The surface this antibody covers on a bacterial cupin type-2 domain-containing protein is made mostly of strands, with aromatic and aliphatic side chains set among polar ones and bordered by loops.

Here is the target: MGFWNLSTLKLENFRPGIMSKAEFGENLIMVCMEIDANHEDTGHKHAFDQCGIVLEGQIEMFIGGNSRLLNPNETYFIPSGEQHGWKTANTSVKLLDISLKQPQK

And here is the starting Fv: VH: QVQLVQSGAEVKKPGSSVKVSCKASGGTFSSSAFSWVRQAPGQGLEYLGYIIISRGITNYNEKFKGRVTITADKSTSTAYMELSSLRSEDTAVYYCARDLDSDSALYSTMEVWGQGTMVTVSS VL: DVVMTQSPLSLPVTLGQPASISCRSSQSSEQVFGYFELNWFQQRPGQSPRRLIYKISERSSGVPDRFSGSGSGTDFTLKISRVEAEDVGVYYCMQIFFWDITFGQGTKLEIK

In silico complex, binder last:
């Protein structure tokens, strides 16, 4: 499947309170994700770049020492190795996310 | 019913290569992903890599980078794993595995396993 | 690199009693925007591995309901509510985190 219509895309159970659909390429993973209200990740990091855009709802994110409430059409970029986390408050969020495979050395 | 039948046991000398085959029957071969896993005697399972056949996408465990090659032949419904520059510590049973259905977002969930192929590396 | 740590490595169990196997990942499953899966495999003596649980808690076809999986974050558990003789073998967890696929060391379950 090379094309997504984000408004009609069928998402599947990923974890409790989180629905997703993933597309695996050779060098990147594209994910559409819906996260219910009152969910959070208090912080983690990984050795690859990741970015995305909020499609619907809101999500609060921190990246390093910076925190921001993201609204629809707002983006994030998480550089490789950067500590980051997020939370949803009273609303769910729908987002499109892309992770880039770290080149193997 | 999906079945994976692997090639027979092999005895190899250090520094040589081995190529293990995994013939699939049942299911749809071209839409499958095949994983390779090994198990040294008395040890646990160790992931080697996978191939997503429809897209020709491979992924390898970094530990084996440059020594492992995973391929497939659609005309014979057979996946292959080749390990080069063999050492005694490569002595193990080598397994292939695949999924029966596509209810997972990841191609490499290892639902069905082959019978294993013993590869012995000795001088 | 992701490390999967199983506990215990050896699990002697009285027939008919419950058993619990833990698996801890060095990488949290609570990451917002990526792919993660946690599976459990059983390898009976002299046999190939068999998938028991996928997606943390889903039983594979033909797996008895005495097997259950649970967990979140970095900590996952396989439970057997009543151990039977056929349950003897080695149990492995496996994490899929994006492109990284990693097995735990294995837990050998024996009837004492």
């Amino acid at each position: 499947m090379g094309f997504w219509n984000l408004s009609t895309l069928k998402l599947e159970n990923f974890r409790p309170g989180i629905m997703s659909k993933a597309e695996f390429g050779e060098n990147l993973i594209m994910v559409c994700m819906e996260i219910d209200a009152n969910h959070e990740d208090t912080g983690h990091k990984h050795a690859f770049d990741q970015c995305g855009i909020v499609l619907e709802g809101q999500i609060e994110m921190f990246i390093g020492g910076n925190s921001r409430l993201l609204n629809p059409n707002e983006t994030y970029f998480i550089p490789s190795g950067e500590q980051h986390g997020w939370k949803t408050a009273n609303t769910s969020v729908k987002l499109l996310d892309i992770s880039l495979k770290q080149p193997q050395k | 019913q999906v079945q994976l039948v692997q090639s027979g046991a092999e005895v190899k000398k250090p520094g040589s290569s081995v190529k293990v085959s995994c013939k699939a029957s049942g299911g749809t071969f071209s839409s499958s992903a095949f994983s390779w896993v090994r198990q040294a005697p008395g040890q646990g399972l160790e992931y080697l890599g996978y191939i997503i056949i429809s897209r020709g996408i491979t992924n390898y465990n970094e530990k084996f980078k440059g020594r492992v090659t995973i391929t497939a032949d659609k005309s014979t419904s057979t996946a292959y794993m080749e390990l080069s520059s063999l050492r005694s510590e490569d002595t193990a049973v080598y397994y292939c595995a695949r999924d029966l259905d596509s209810d997972s977002a990841l191609y490499s969930t290892m639902e069905v396993w082959g019978q294993g192929t013993m590869v012995t590396v000795s001088s | 690199d992701v490390v999967m740590t199983q506990s215990p490595l050896s699990l002697p169990v009285t027939l008919g009693q419950p058993a619990s196997i833990s698996c801890r990942s060095s990488q949290s499953s609570e990451q917002v925007f990526g792919y993660f899966e946690l599976n459990w495999f059983q390898q009976r003596p002299g046999q190939s591995p068999r998938r028991l649980i996928y997606k943390i808690s889903e039983r594979s076809s033909g797996v008895p309901d005495r097997f259950s999986g649970s967990g979140s974050g970095t900590d996952f558990t396989l439970k057997i509510s009543r151990v039977e003789a056929e349950d003897v073998g080695v149990y492995y967890c496996m994490q899929i985190f994006f492109w990284d696929i990693t097995f735990g060391q294995g837990t050998k379950l024996e009837i004492k």

Every structure and binding change we discuss comes from computation, not from a laboratory measurement. Numbering is sequential along each chain. Antibody residues carry VH or VL, and the others belong to the target. Each round builds on the best design so far, the reference.

At the start, VL F33 in CDR-L1 sits in a largely hydrophobic pocket including M33, W86 and L95. CDR-L3 lies across I29, F48 and S99, and CDR-H3 meets F24.

In round one, VH R55Y with VL Y35M and VL W99D is predicted to reduce affinity relative to the start. The model cannot place this variant reliably, so we reason from the old contacts. VH R55 grazes E23 and F24, VL Y35 rests on F24, and VL W99 spans L28, I29 and S99 through K101. A small, charged aspartate seems a poor substitute for that broad ring, though any of the mutations may contribute.

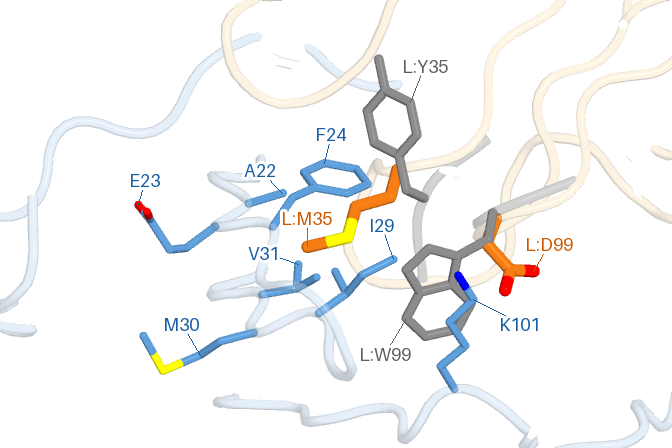
VL W99D and VL Y35M laid onto the earlier pose near F24, I29 and K101, with old side chains gray, new ones orange and target residues blue. In every panel, a dashed line is a polar contact in that particular model; the discussion ignores those that don't recur across predictions.

Round two combines VH Y107H, VL S29Q and VL F97V, and underperforms the reference in the prediction. The original residues meet F24, R15 and F48 respectively, the serine through a backbone hydrogen bond. No dependable pose emerges, but smaller side chains may cover the two target phenylalanines less well.

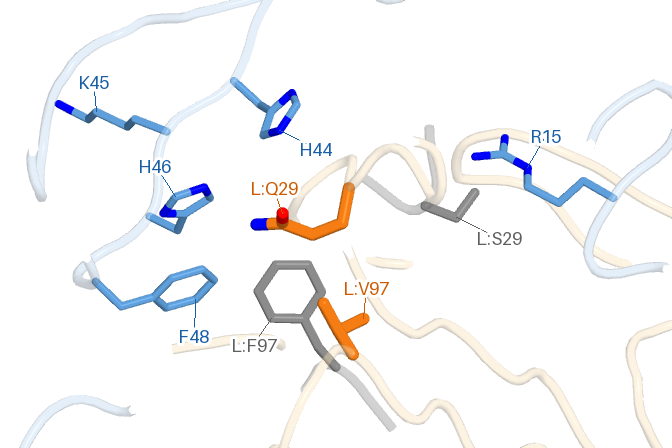
VL S29Q and VL F97V with R15, H46 and F48.

For round three, the model suggests that VL Q31A, VL V32S and VL F98Y leave affinity higher than before. The alanine stays against H44 and adds a backbone hydrogen bond to it. The serine gives up W86 and only brushes F14 and R15, while the tyrosine retains I29, F48 and S99. VL F33 loses its backbone bond to Q50. Smaller residues may let CDR-L1 settle differently, but we cannot credit one mutation. All three carry forward.

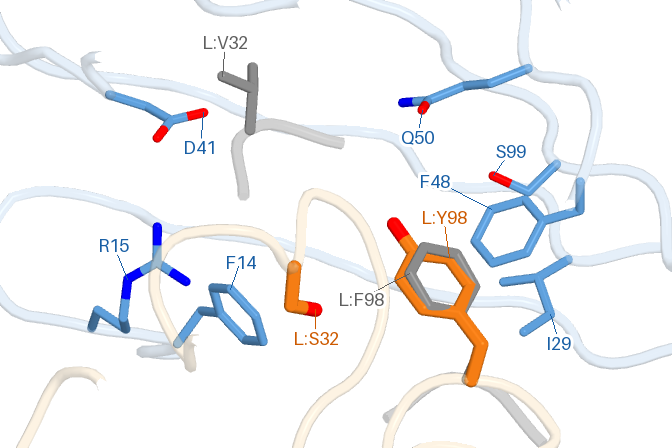
VL F98Y and VL V32S with R15, I29, F48 and S99.

In round four, VH I57N, VL F33Y and VL W99E are predicted to reduce affinity sharply. Each adds polarity where the reference relies on packing: against G25 and E26, inside the M33 pocket, and along L28 and I29. That is a plausible cost, although we have no trustworthy pose to check.

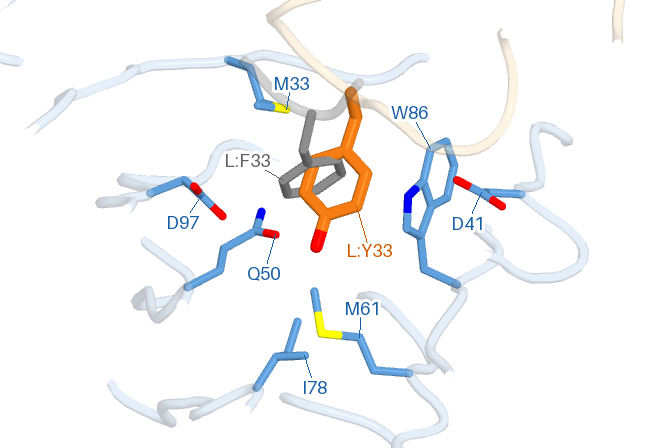
VL F33Y with M33, W86 and D97.

Round five tries VL W99L alone, and its computed standing falls far below the reference. The complex no longer models with confidence. Leucine is still hydrophobic, so the surface around I29 and L100 appears to need the size and flat shape of tryptophan as well.

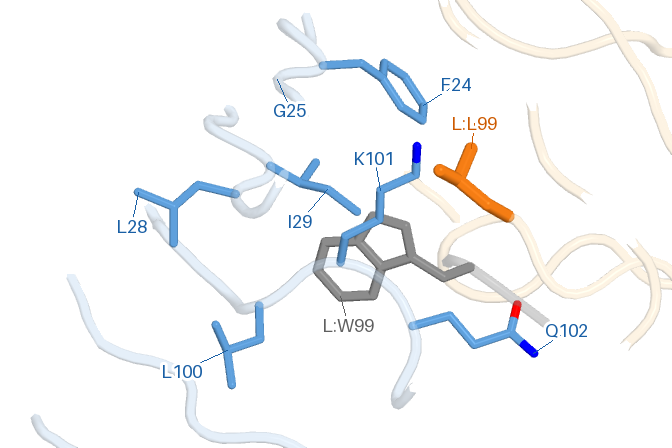
VL W99L with L28, I29, L100 and K101.

In round six, the model suggests that VH R55S, VL Y35F and VL W99F leave affinity much lower. The arginine had skimmed E23, and the tyrosine had rested on F24. With the pose unresolved, we can only suspect that phenylalanine is too small to replace the tryptophan.

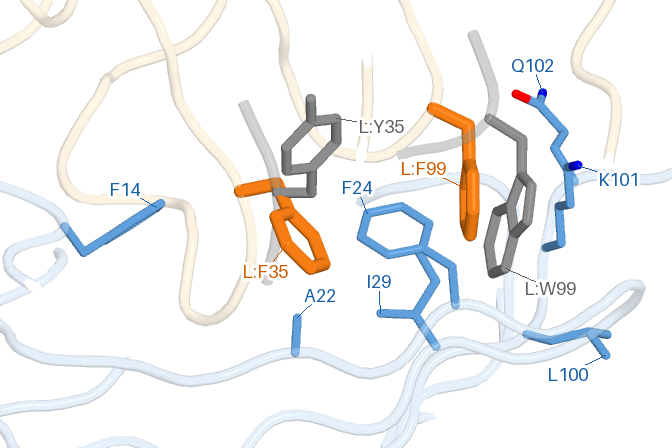
VL W99F and VL Y35F with F24, I29 and L100.

Round seven brings VH Y50V, VL S32N and VL Y98F, together predicted to reduce affinity. The valine loses a light touch on F24, the phenylalanine keeps the tyrosine's partners, and the asparagine hydrogen-bonds to H44, H46 and Q50. Meanwhile, VL F97 comes off F48. The new bonds may not repay the lost packing and the cost of taking polar groups out of water.

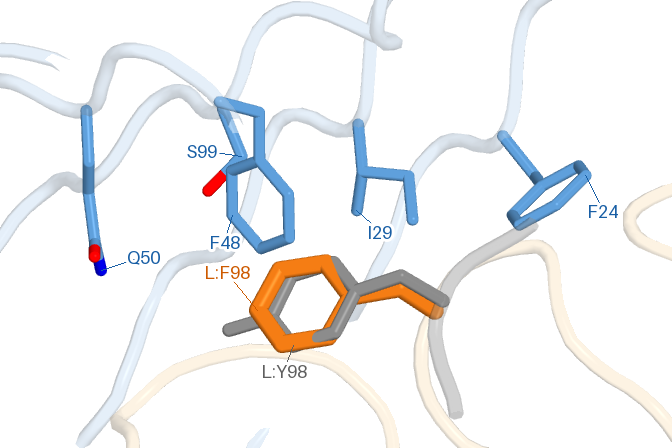
VL Y98F with I29, F48 and S99.

Round eight, with VH R55S, VL F33P and VL W99F, greatly underperforms the reference in the model and gives no reliable pose. Proline removes the ring from the M33 and W86 pocket and constrains the backbone, but we cannot separate that from losing the tryptophan.

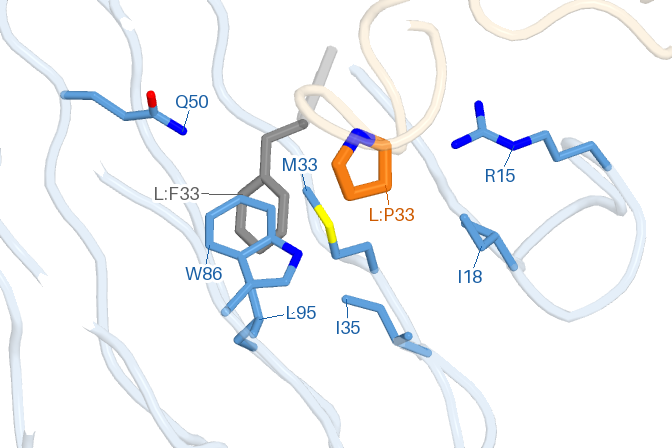
VL F33P with M33, I35 and W86.

For round nine, the model suggests that VH Y107R, VL A31L and VL F33R leave affinity far lower. The old residues meet F24, H44 and the pocket respectively, and the new placement is uncertain. Putting positive charges at two largely hydrophobic sites is a likely problem.

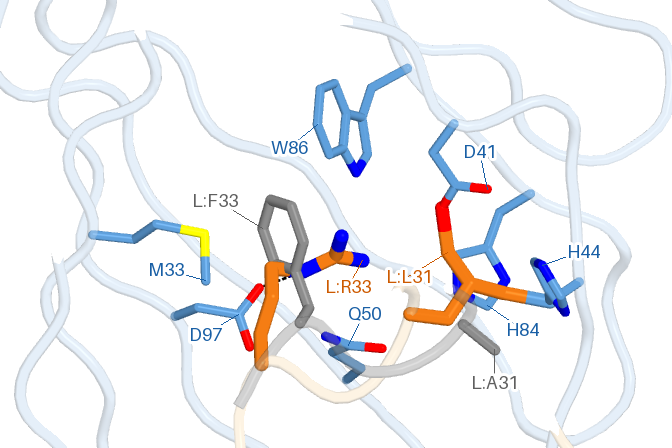
VL F33R and VL A31L with M33, H44, W86 and D97.

In round ten, VL F97W is predicted to preserve affinity. The larger ring keeps F48 and also reaches H46. There appears to be room for it, but no clear benefit, so the reference stays.

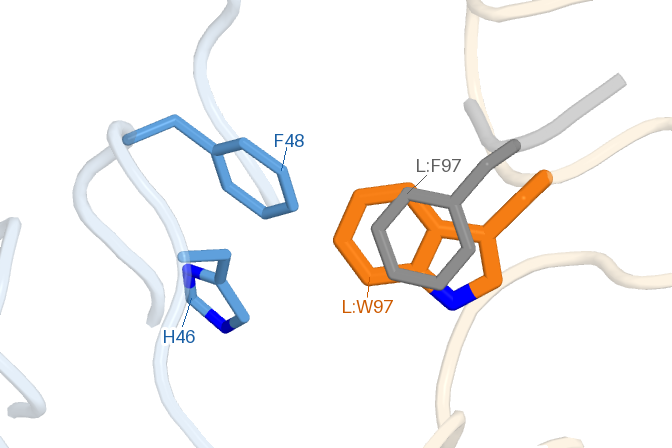
VL F97W with H46 and F48.

Round eleven joins VH S104T, VL S29L and VL W99F, and is computed to trail the reference by a wide margin. VH S104 has no steady target contact, and VL S29 bonds to R15 through its backbone. The variant cannot be positioned confidently, as with every replacement of VL W99 so far.

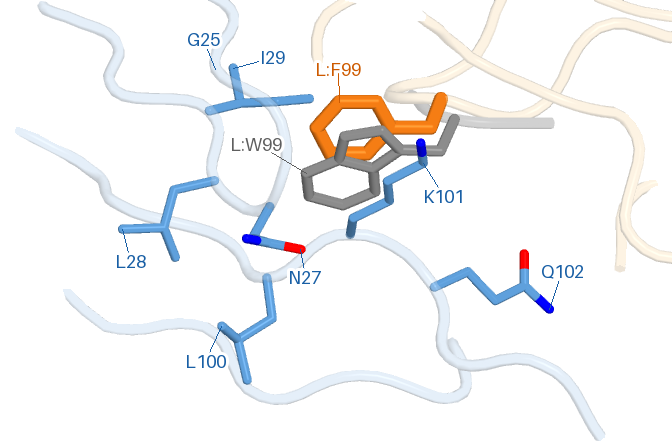
VL W99F with L28, I29, L100 and K101.

In round twelve, the model suggests that VL Y35W leaves affinity about where it was. Tryptophan keeps F24 and adds F14 and A22. The wider contact brings no evident gain, and the mutation is not kept.

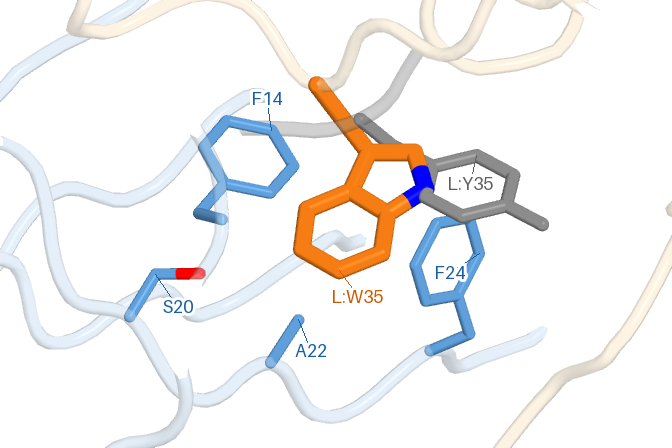
VL Y35W with F14, A22 and F24.

In round thirteen, VH I57L, VL G34Y and VL Y35N are predicted to preserve affinity. The leucine trades E26 for F24. The new tyrosine covers A22, F24, I29 and V31, while the asparagine leaves F24 and just grazes F14. Elsewhere, VH Y107 loses F24, VL F33 loses M61, and the backbone bond to R15 passes from VL S29 to VL E30. Gains and losses may cancel, and the reference is unchanged.

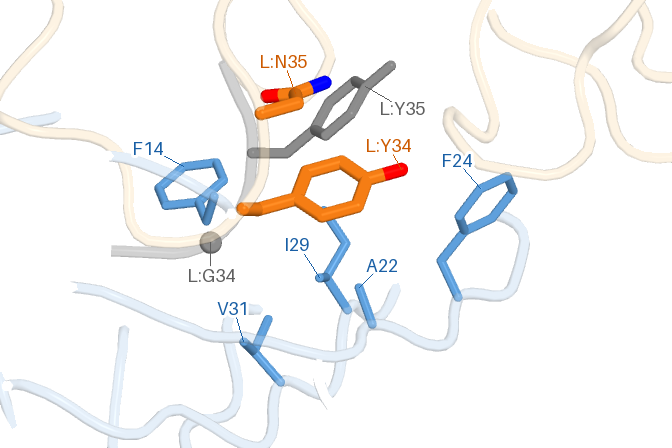
VL G34Y and VL Y35N with A22, F24, I29 and V31.

Round fourteen, VL A31Y, roughly matches the reference in the prediction. Tyrosine lies against H44 but lacks alanine's backbone hydrogen bond. Perhaps ring contact makes up the difference. We keep alanine.

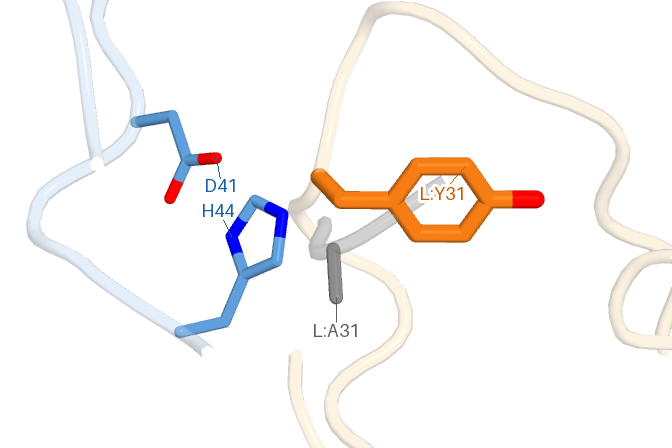
VL A31Y with D41 and H44.

For round fifteen, the model suggests that VH R55Y leaves affinity lower than before. Tyrosine contacts M1 in place of arginine's glancing contact with E23, and VL Y35 gains A22. The contacts do not readily explain the drop, though a positive charge near E23 may be useful.

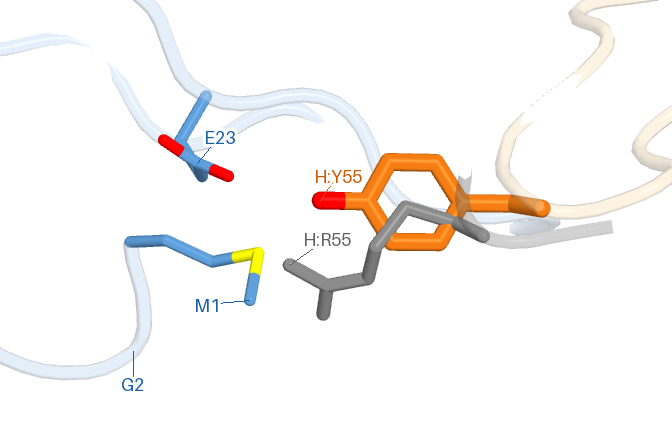
VH R55Y with M1, G2 and E23.

In round sixteen, VH Y107P, VL Y35I and VL F97W are predicted to enhance affinity. Proline maintains the contact with F24, isoleucine extends from F24 to I29 and V31, and tryptophan spans H46 and F48. A branched aliphatic side chain plausibly suits the patch beside F24. Since VL F97W alone was neutral, the gain probably involves the other mutations or the combination. All three enter the reference.

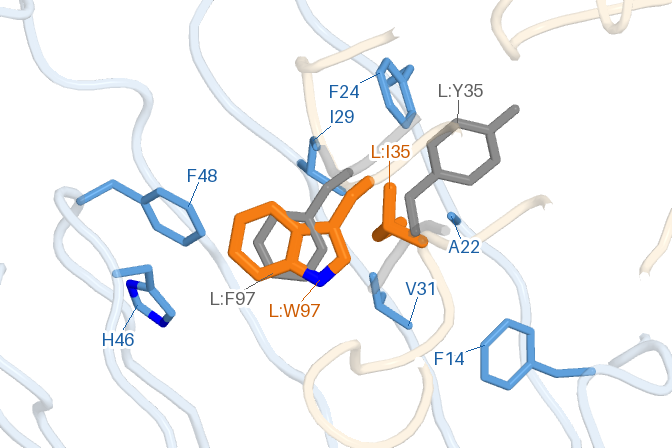
VL Y35I and VL F97W with F24, I29, V31, H46 and F48.

Round seventeen introduces VH Y50R, VL S32T and VL F33N, and underperforms the new reference in the model. Arginine makes only a faint contact with F24, while threonine gains hydrogen bonds to H44. Asparagine keeps M33 and D97 but loses M61, W86 and L95, suggesting an underfilled pocket. VH N59 also loses its bond to K101, and VL W99 a contact with F48.

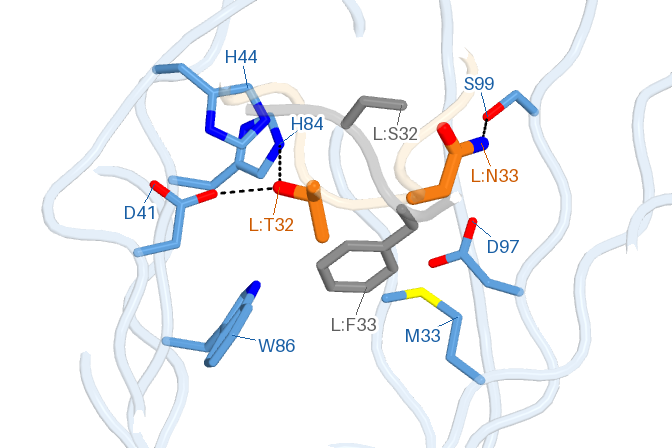
VL F33N and VL S32T with M33, H44, W86 and D97.

In round eighteen, the model suggests that VL I96L leaves affinity higher than before. Neither residue makes steady contact with the target, yet VH I57 gains F24 and VH K65 bonds to the backbone of Q104. The effect seems indirect, perhaps through the seating of CDR-L3, and we keep the mutation.

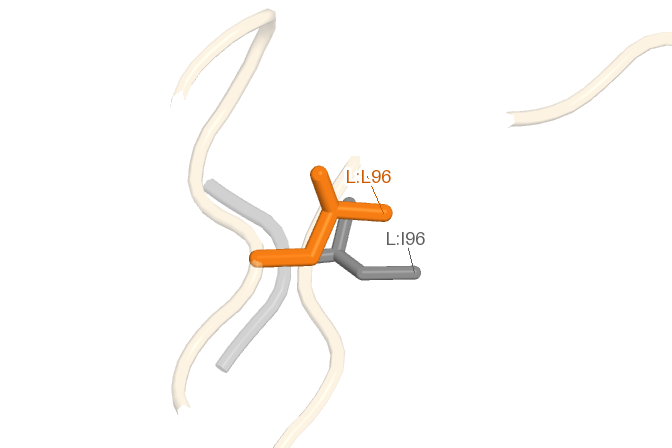
VL I96L, with no target residue close enough to draw.

That gives our best design, with VH Y107P and, in VL, Q31A, V32S, Y35I, I96L, F97W and F98Y. Its predicted binding is far better than the start's, with moderate confidence in the modelled interface.

Here is its sequence: VH: QVQLVQSGAEVKKPGSSVKVSCKASGGTFSSSAFSWVRQAPGQGLEYLGYIIISRGITNYNEKFKGRVTITADKSTSTAYMELSSLRSEDTAVYYCARDLDSDSALPSTMEVWGQGTMVTVSS VL: DVVMTQSPLSLPVTLGQPASISCRSSQSSEASFGIFELNWFQQRPGQSPRRLIYKISERSSGVPDRFSGSGSGTDFTLKISRVEAEDVGVYYCMQLWYWDITFGQGTKLEIK

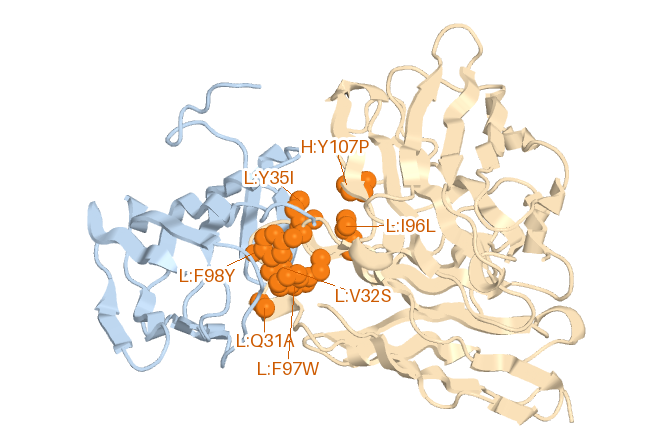
The final complex, with the target pale blue, the binder pale orange and side chains that differ from the start as orange spheres.

So what does this target want? Most clearly, the predictions favor tryptophan at VL 99, spread across L28, I29 and S99 through K101. They also favor phenylalanine at VL 33 in the M33 and W86 pocket, although its replacements always come with other mutations. Aromatic residues at VL 97 and VL 98 cover F48. Around F24, the favored design uses largely nonpolar side chains, including VL I35, VH Y50, VH I57 and VH P107. Small residues at VL 31 and VL 32 suit the loop near H44, with tyrosine tolerated at VL 31, and leucine is preferred to isoleucine at VL 96.

The predictions argue against shrinking VL W99, putting polar residues or proline at VL 33, and exchanging VH R55 for tyrosine. They also caution against chasing extra contacts or hydrogen bonds at the expense of the hydrophobic packing already in place.